Nanobody designs against an Alveolata autophagy-related protein

Target, an autophagy-related protein from Alveolata: MAATTSLKESIPFEKRAAEATRILAKYPDRIPVICEKAPTCTLPEIQKKKFLVPSSMLCWEFKGIVLNNIHKVQQTAGGAMSSQEVIYLLADNKATKTGAPLAEIYENHKSDDGFLYMTYTAENTLGAVSSRLPL

Starting nanobody, numbered sequentially rather than by an antibody scheme: QVQLVESGGGLVQAGGSLRLSCAASGFTGSIYVMAWYRQAPGKEREWVAAIFDSGGDTRYADSVKGRFTISRDNAKNTVYLQMNSLKPEDTAVYYCNVKAEDEDGIINSYWGQGTQVTVSA

Modelled complex:
């Protein structure tokens, strides 16, 4: 079974860069984030993948937004709602600091096209950090 | 139009308790996070506590864990902060904050005007 192709892989750089440039010109106080499911993750794929968030938003706040979108997909599909799920947000395949503002994550991990790319997963990919990250 | 109205601040002796309320209205999109922040004189605003709309999960700054409790009345769209065992270092203006989508799907951060909490020795 073929893995779902990410937006970064499926859309040419120049199109992504043009979109980010337009967004940042119109919304200079926001962070343009693309957040997708990790390829091996069994969590639902969220419908909303592009987020425009305040630069002061903390990473754990954004994690809550992603979790809300996961729950929306679960409820729309008519399935039983999962208990309190723990998810991890990754940038550059590393868990993000939950207390860091997204502006800091953006400064350190933004793509050359101007977007911040993140993934969500049920598994922490950091080695010794196997305990759940707090919300 | 979005409105956040805080109440419940005041003067209290150390060891005392206060309960803050924030009534939220006028939101057209999903509300994701409701939170309390505080700003002491001469200091930067700092996060205190948050409650998530999905699942009702809560999160606290280390300085207030075990003393403060955030809660929400979903029917009234009101968030509360129960503050117990208050200390002089808790003296600050306390601000309600909500992160929510607007009608265009853009996530915004909304702030109340703040309510003063003063804890005397």
């Amino acid at each position: 079974m073929a893995a779902t192709t990410s937006l970064k892989e499926s859309i040419p750089f120049e199109k992504r860069a043009a979109e980010a440039t337009r967004i940042l010109a119109k919304y200079p106080d926001r962070i343009p984030v693309i957040c997708e499911k990790a390829p091996t993750c069994t969590l639902p794929e969220i419908q909303k993948k592009k987020f425009l968030v305040p630069s002061s938003m903390l990473c754990w706040e954004f994690k809550g937004i992603v979790l809300n979108n996961i729950h929306k997909v679960q409820q729309t599909a008519g399935g039983a709602m999962s208990s309190q799920e723990v998810i991890y947000l990754l940038a550059d395949n590393k868990a993000t600091k939950t207390g860091a503002p997204l502006a800091e994550i953006y400064e350190n991990h933004k793509s050359d096209d101007g977007f911040l790319y993140m993934t969500y997963t049920a598994e922490n990919t950091l080695g010794a950090v196997s305990s759940r990250l707090p919300l | 139009q979005v409105q956040l109205v805080e109440s419940g601040g005041g003067l209290v002796q150390a060891g005392g308790s206060l309960r803050l309320s924030c009534a939220a209205s006028g939101f057209t999109g999903s509300i994701y996070v409701m939170a309390w922040y505080r700003q002491a004189p001469g200091k930067e605003r700092e996060w205190v506590a948050a409650i998530f709309d999905s699942g009702g999960d809560t999160r606290y700054a280390d300085s207030v864990k075990g003393r403060f409790t955030i809660s929400r009345d979903n029917a009234k769209n009101t968030v509360y902060l129960q503050m117990n065992s208050l200390k002089p270092e808790d003296t600050a203006v306390y601000y309600c904050n909500v992160k929510a989508e607007d009608e265009d799907g853009i996530i915004n951060s909304y702030w109340g005007q703040g309510t003063q909490v003063t804890v005397s020795a």

All structures and binding effects here are computed and would need confirming by experiment.

Design 1. Introduced into the starting nanobody, which is the first reference, S54N+N108D loosens predicted binding. In CDR2, Ser54 lies against target Asn68 and hydrogen-bonds to target His71, whereas Asn54 only grazes them. In CDR3, Asp108 turns a hydrogen bond with target Arg30 into a salt bridge, but binder Gly105 loses its backbone hydrogen bond to target Lys48.

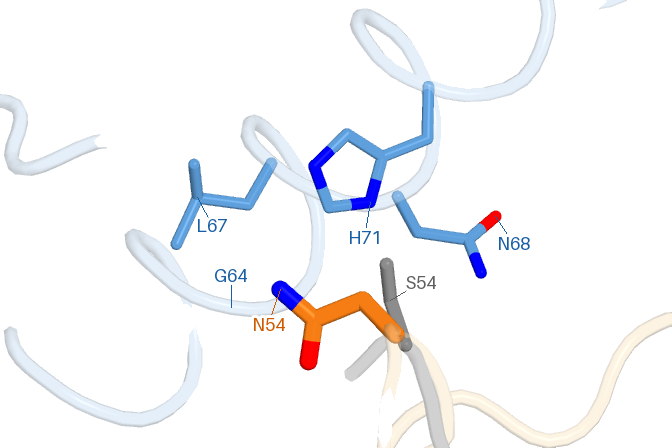
S54N near target Leu67, Asn68 and His71, with the old side chain gray, the new one orange and target residues blue. The close-ups each come from a single predicted structure, whose polar contacts are dashed; the text follows the consensus of the predictions, so the two can differ.

Design 2. R59Y is likely to bind far worse than the reference. Arg59 in CDR2 rests against target Trp60. Tyrosine could in principle stack there too, but no reliable complex is predicted, so the cause is unclear.

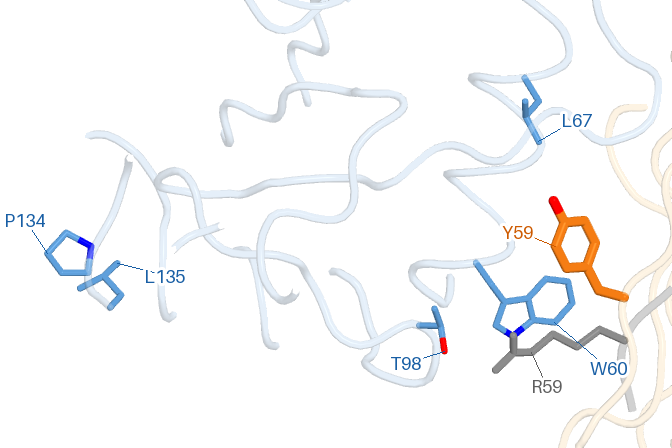
R59Y near target Trp60, Leu67 and Thr98.

Design 3. The predicted effect of S54V+D57R is favorable. Val54 gives up the hydrogen bond to target His71 but nestles against Leu67, Asn68 and His71 on the target helix. Asp57, also in CDR2, has no stable contact, while the longer Arg57 donates hydrogen bonds to the backbone of target Ser83 and Glu85. Either mutation may be responsible, and both enter the reference.

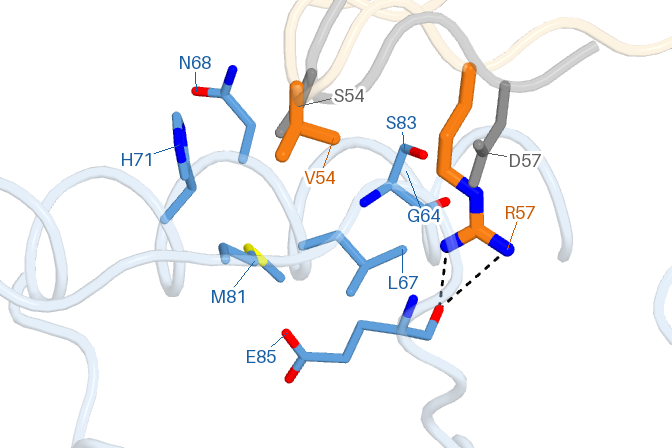
S54V+D57R with target Leu67, Asn68, His71, Ser83 and Glu85.

Design 4. For Y32M+K99E, the computed effect is strongly unfavorable. In CDR1, Tyr32 covers target Ile65 and Asn68, while Met32 reaches only Ile65. In CDR3, Glu99 replaces the Lys99 salt bridge to target Glu61 with two neighboring negative charges, a plausible source of repulsion.

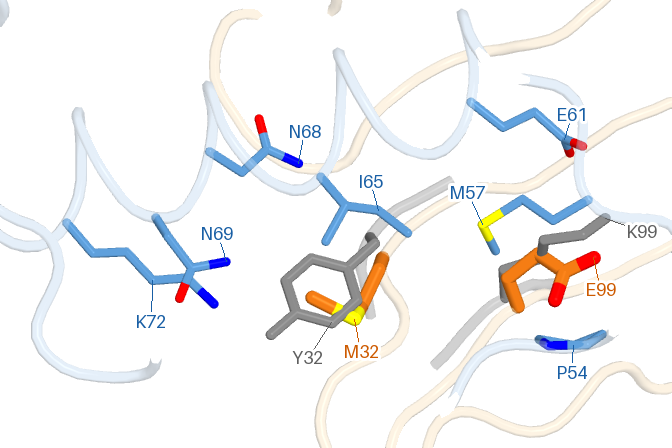
Y32M+K99E with target Met57, Glu61, Ile65 and Asn68.

Design 5. I107L+S109G is expected to bind the target much worse. Ile107 in CDR3 makes backbone hydrogen bonds to target Arg30 and Leu52, and its side chain meets target Val53, Pro54 and Ile65. Leu107 keeps the bonds but loses Pro54, which Gly109, like Ser109, only skims. Binder Asp53 also loses a hydrogen bond to target Asn68.

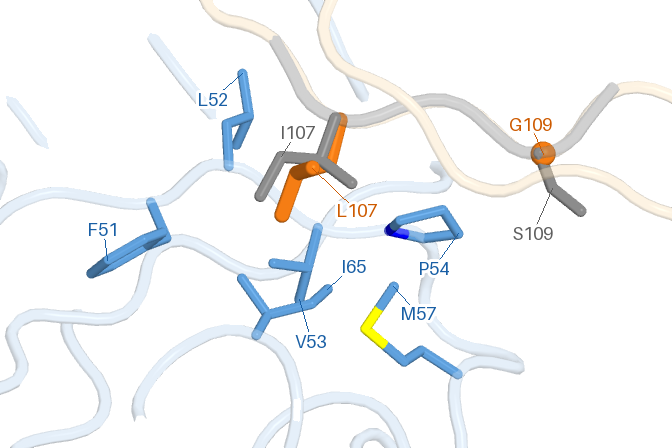
I107L+S109G with target Leu52, Val53, Pro54 and Ile65.

Design 6. Compared with the reference, I106L is a predicted loss. Both side chains touch target Tyr27 and Leu52 from CDR3, but neighboring Ile107 now loses its backbone pairing with target Leu52 and its contact with target Val53. The beta-branched isoleucine may better hold this stretch in a strand-like shape.

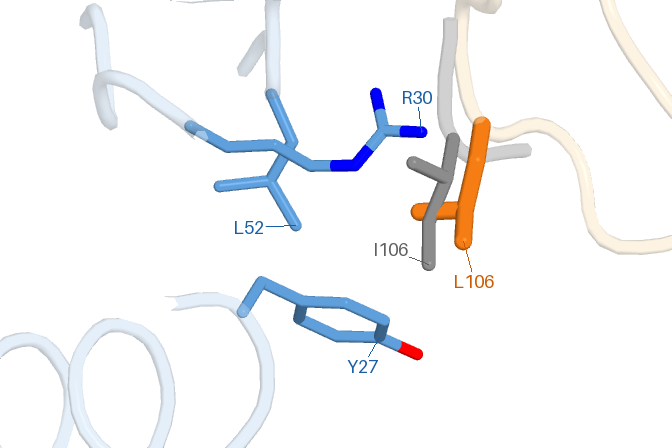
I106L with target Tyr27, Arg30 and Leu52.

Design 7. G105N+I107F greatly weakens modelled binding. Asn105 lacks the backbone hydrogen bond that Gly105 makes to target Lys48, perhaps because that bond needs glycine's flexibility. The bulkier Phe107 keeps its backbone bonds but loses contact with target Pro54.

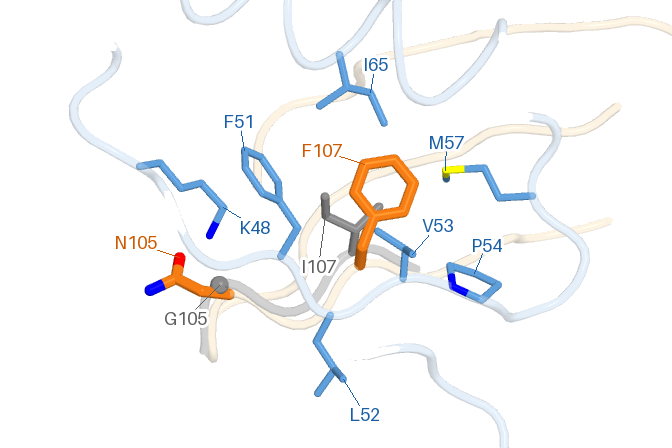
G105N+I107F with target Lys48, Val53, Pro54 and Ile65.

Design 8. Binding of G105Q+I107L is likely far poorer than that of the reference. Gln105 also forfeits the bond to target Lys48. Here Leu107 keeps the isoleucine's contacts and adds target Met57, so losing target Pro54 cannot explain every setback involving this position.

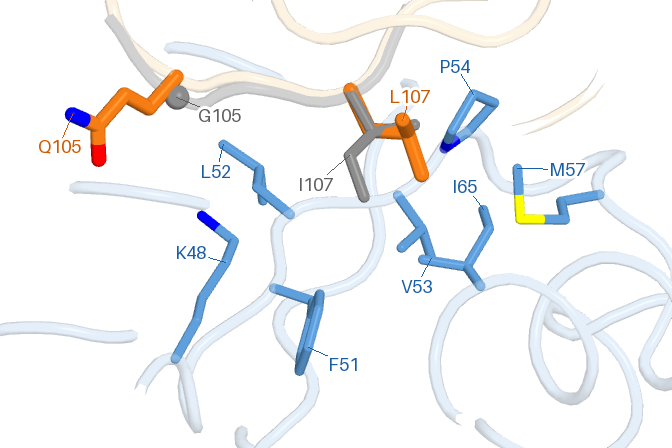
G105Q+I107L with target Lys48, Pro54, Met57 and Ile65.

Design 9. The modelled effect of F52R+R59S is detrimental. Phe52 in CDR2 lies against target Trp60 and Gly64. Arg52 gains a salt bridge to target Glu85 but leaves Trp60, and the short Ser59 makes no lasting contact. The new charge pair apparently cannot make up for uncovering the tryptophan.

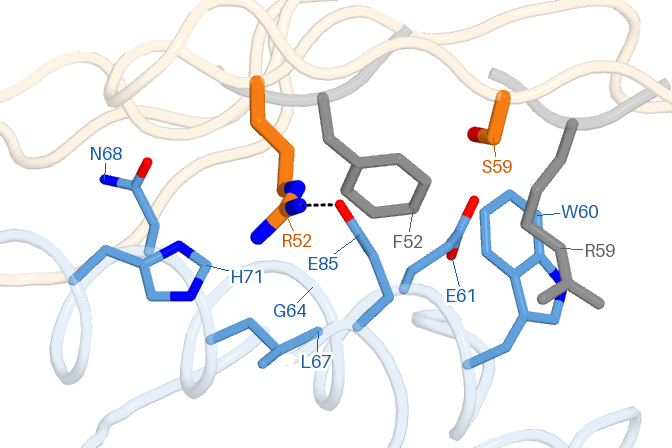
F52R+R59S with target Trp60, Gly64 and Glu85.

Design 10. R57F+I107L comes out as strongly unfavorable for predicted binding. The complex is too uncertain for its contacts to be read. A phenylalanine side chain cannot donate the hydrogen bonds that Arg57 gives the target backbone, though Leu107 may also contribute.

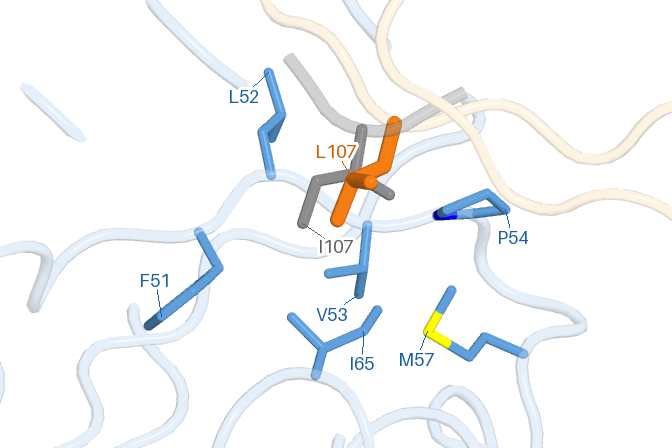
I107L with target Leu52, Val53, Pro54 and Ile65.

Design 11. D53S+K99Y is expected to bind less well. Ser53 in CDR2 preserves the hydrogen bond from Asp53 to target Asn68. Tyr99 touches target Pro54, Met57 and Glu61, but offers Glu61 a hydrogen bond in place of a salt bridge. Together with design 4, this suggests that positive charge matters at binder position 99.

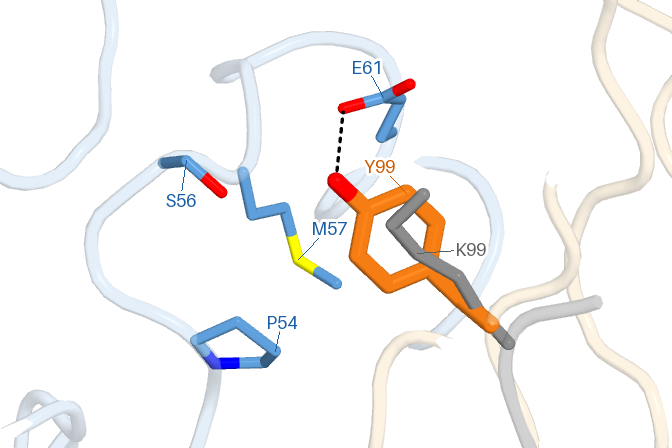
K99Y with target Pro54, Met57 and Glu61.

Design 12. The computed outcome for R57K+E101R is a large loss. Lys57 keeps the charge but finds no stable partner, so arginine's reach and multiple hydrogen-bond donors may be what counts. In CDR3, Arg101 replaces the Glu101 salt bridge to target Lys48 with a like-charge approach, and binder Gly105 loses its bond to that lysine too.

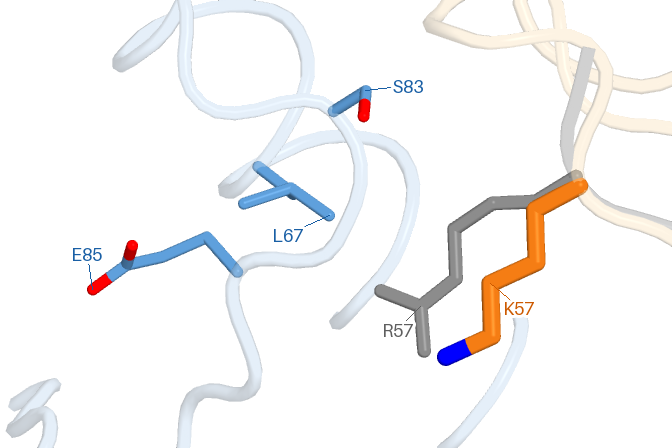
R57K with target Leu67, Ser83 and Glu85.

Design 13. S30D leaves predicted binding about unchanged and is not carried forward. In CDR1, the Ser30 hydrogen bond to target Lys72 becomes a salt bridge, while binder Arg57 loses some contact with target Ser83. A charge pair here may gain little over interacting with water.

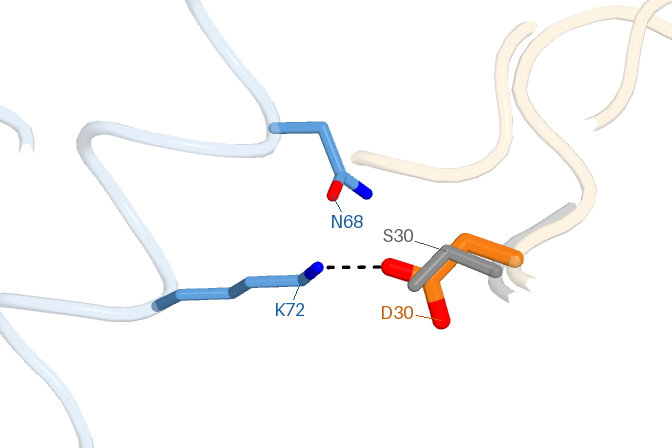
S30D with target Asn68 and Lys72.

Design 14. I107L+S109N is likely to bind much more weakly than the reference. No dependable binding arrangement emerges, so contacts cannot explain the result. Every design containing Leu107 so far fares badly, but each carries a second mutation.

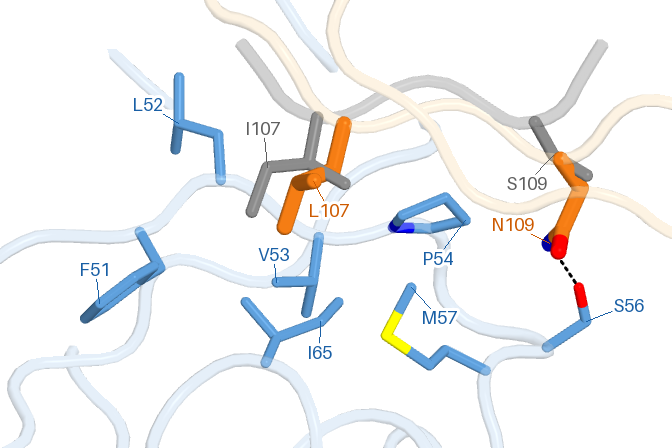
I107L+S109N with target Val53, Pro54, Ser56 and Ile65.

Design 15. The predicted effect of R57N+I107D is severely detrimental. The shorter Asn57 loses the hydrogen bonds to target Ser83 and Glu85. Asp107 forms a salt bridge with target Lys48 but loses the backbone pairing with target Leu52. It also sets a charge against target Val53 and Ile65, which is probably costly.

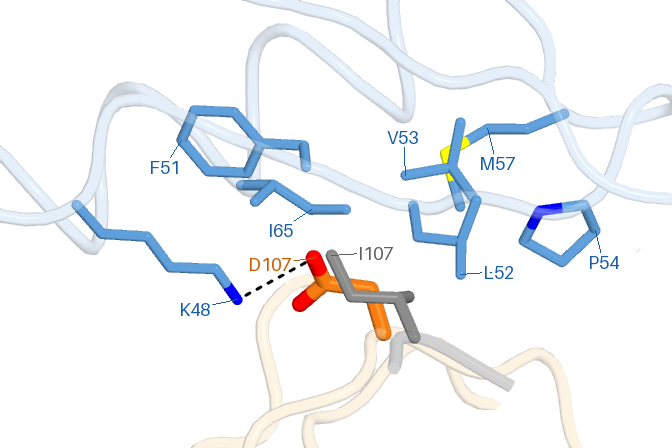
I107D with target Lys48, Leu52, Val53 and Ile65.

Design 16. On its own, F52K has a strongly unfavorable computed effect. Lys52 still touches target Trp60 and Gly64 and adds a hydrogen bond to the Trp60 backbone, but binder Arg57 lets go of target Ser83 and framework Tyr37 loses a hydrogen bond to target Glu61. A flat aromatic ring probably fits this helix face better than a flexible, charged chain.

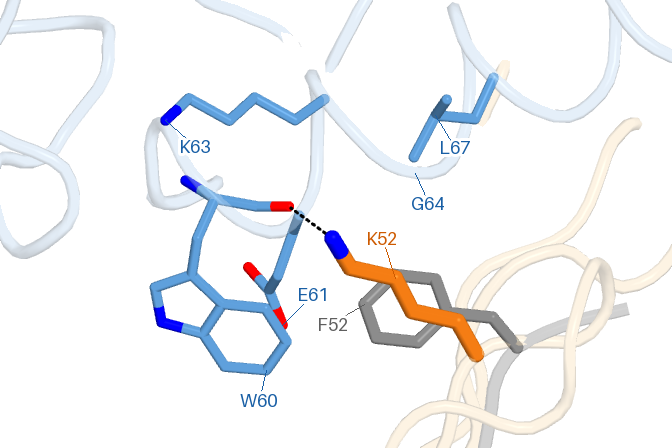
F52K with target Trp60, Glu61 and Gly64.

Design 17. V33I is expected to bind the target better. Val33 in CDR1 only brushes target Glu61, whereas isoleucine, one carbon larger, sits firmly against it. The extra carbon likely fills a small gap, and Ile33 joins the reference.

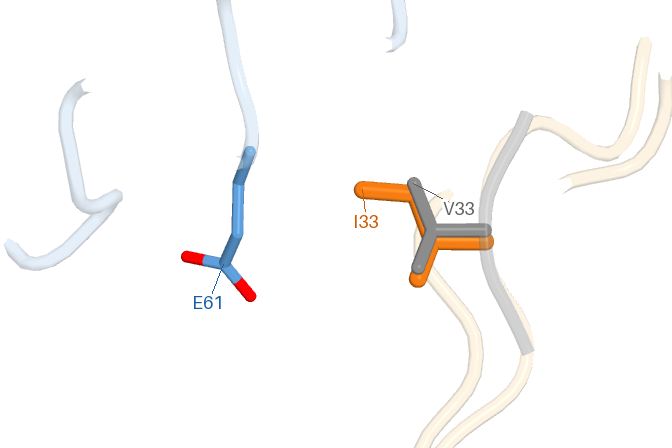
V33I with target Glu61.

Design 18. Against the updated reference, S30T+S109I is a predicted gain. Thr30 loses the hydrogen bond to target Lys72, while Ile109 turns a glancing contact with target Pro54 into real nonpolar packing. That packing is the likelier cause, although neither mutation is tested alone. Both are kept.

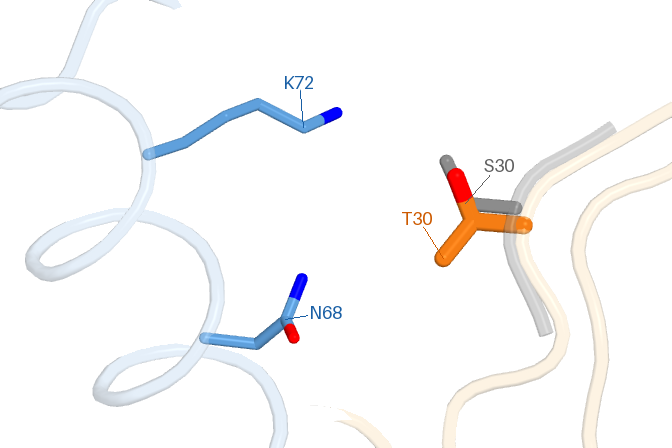
S30T with target Asn68 and Lys72.

Design 18 is the best overall. It carries S30T+V33I+S54V+D57R+S109I and is predicted to bind far better than the starting nanobody, with a confidently modelled interface.

Final nanobody: QVQLVESGGGLVQAGGSLRLSCAASGFTGTIYIMAWYRQAPGKEREWVAAIFDVGGRTRYADSVKGRFTISRDNAKNTVYLQMNSLKPEDTAVYYCNVKAEDEDGIINIYWGQGTQVTVSA

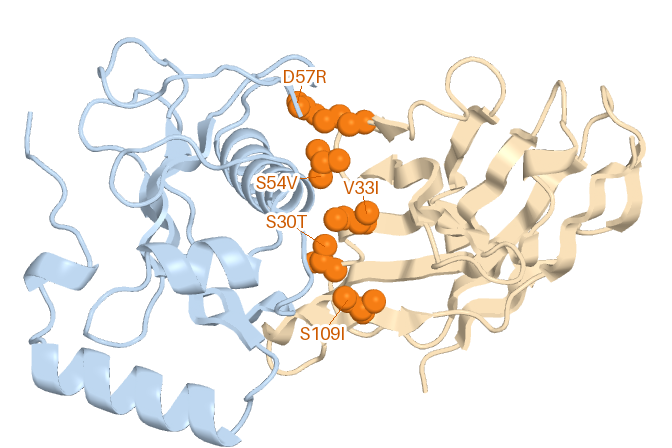
The whole final complex, with the target pale blue, the binder pale orange and side chains that differ from the start as orange spheres.

The predictions favor a binder that engages both the target's strand around Leu52 and its helix from Trp60 to His71. At the strand, they favor keeping binder Gly105, Ile106 and Ile107, which provide backbone hydrogen bonds and branched nonpolar side chains, with Ile109 against target Pro54. Along the helix, binder Trp47, Ala50, Phe52 and Arg59 surround target Trp60, while Tyr32, Ile33 and Val54 supply further close contact. The favored charges are binder Lys99 opposite target Glu61, binder Glu101 opposite target Lys48, and binder Arg57 reaching the target backbone at Ser83 and Glu85. Binder position 30 appears tolerant of small polar side chains.

The predictions disfavor a positive charge in place of binder Phe52, tyrosine at 59, leucine at 106, and like charges facing target Glu61 or Lys48. Replacing binder Arg57, Gly105 or Ile107 also looks risky, though that evidence comes only from paired mutations. No design that adds a salt bridge at positions 30, 52, 107 or 108 improves predicted binding, whereas every improved design gains a modestly larger or less polar branched side chain at an existing contact.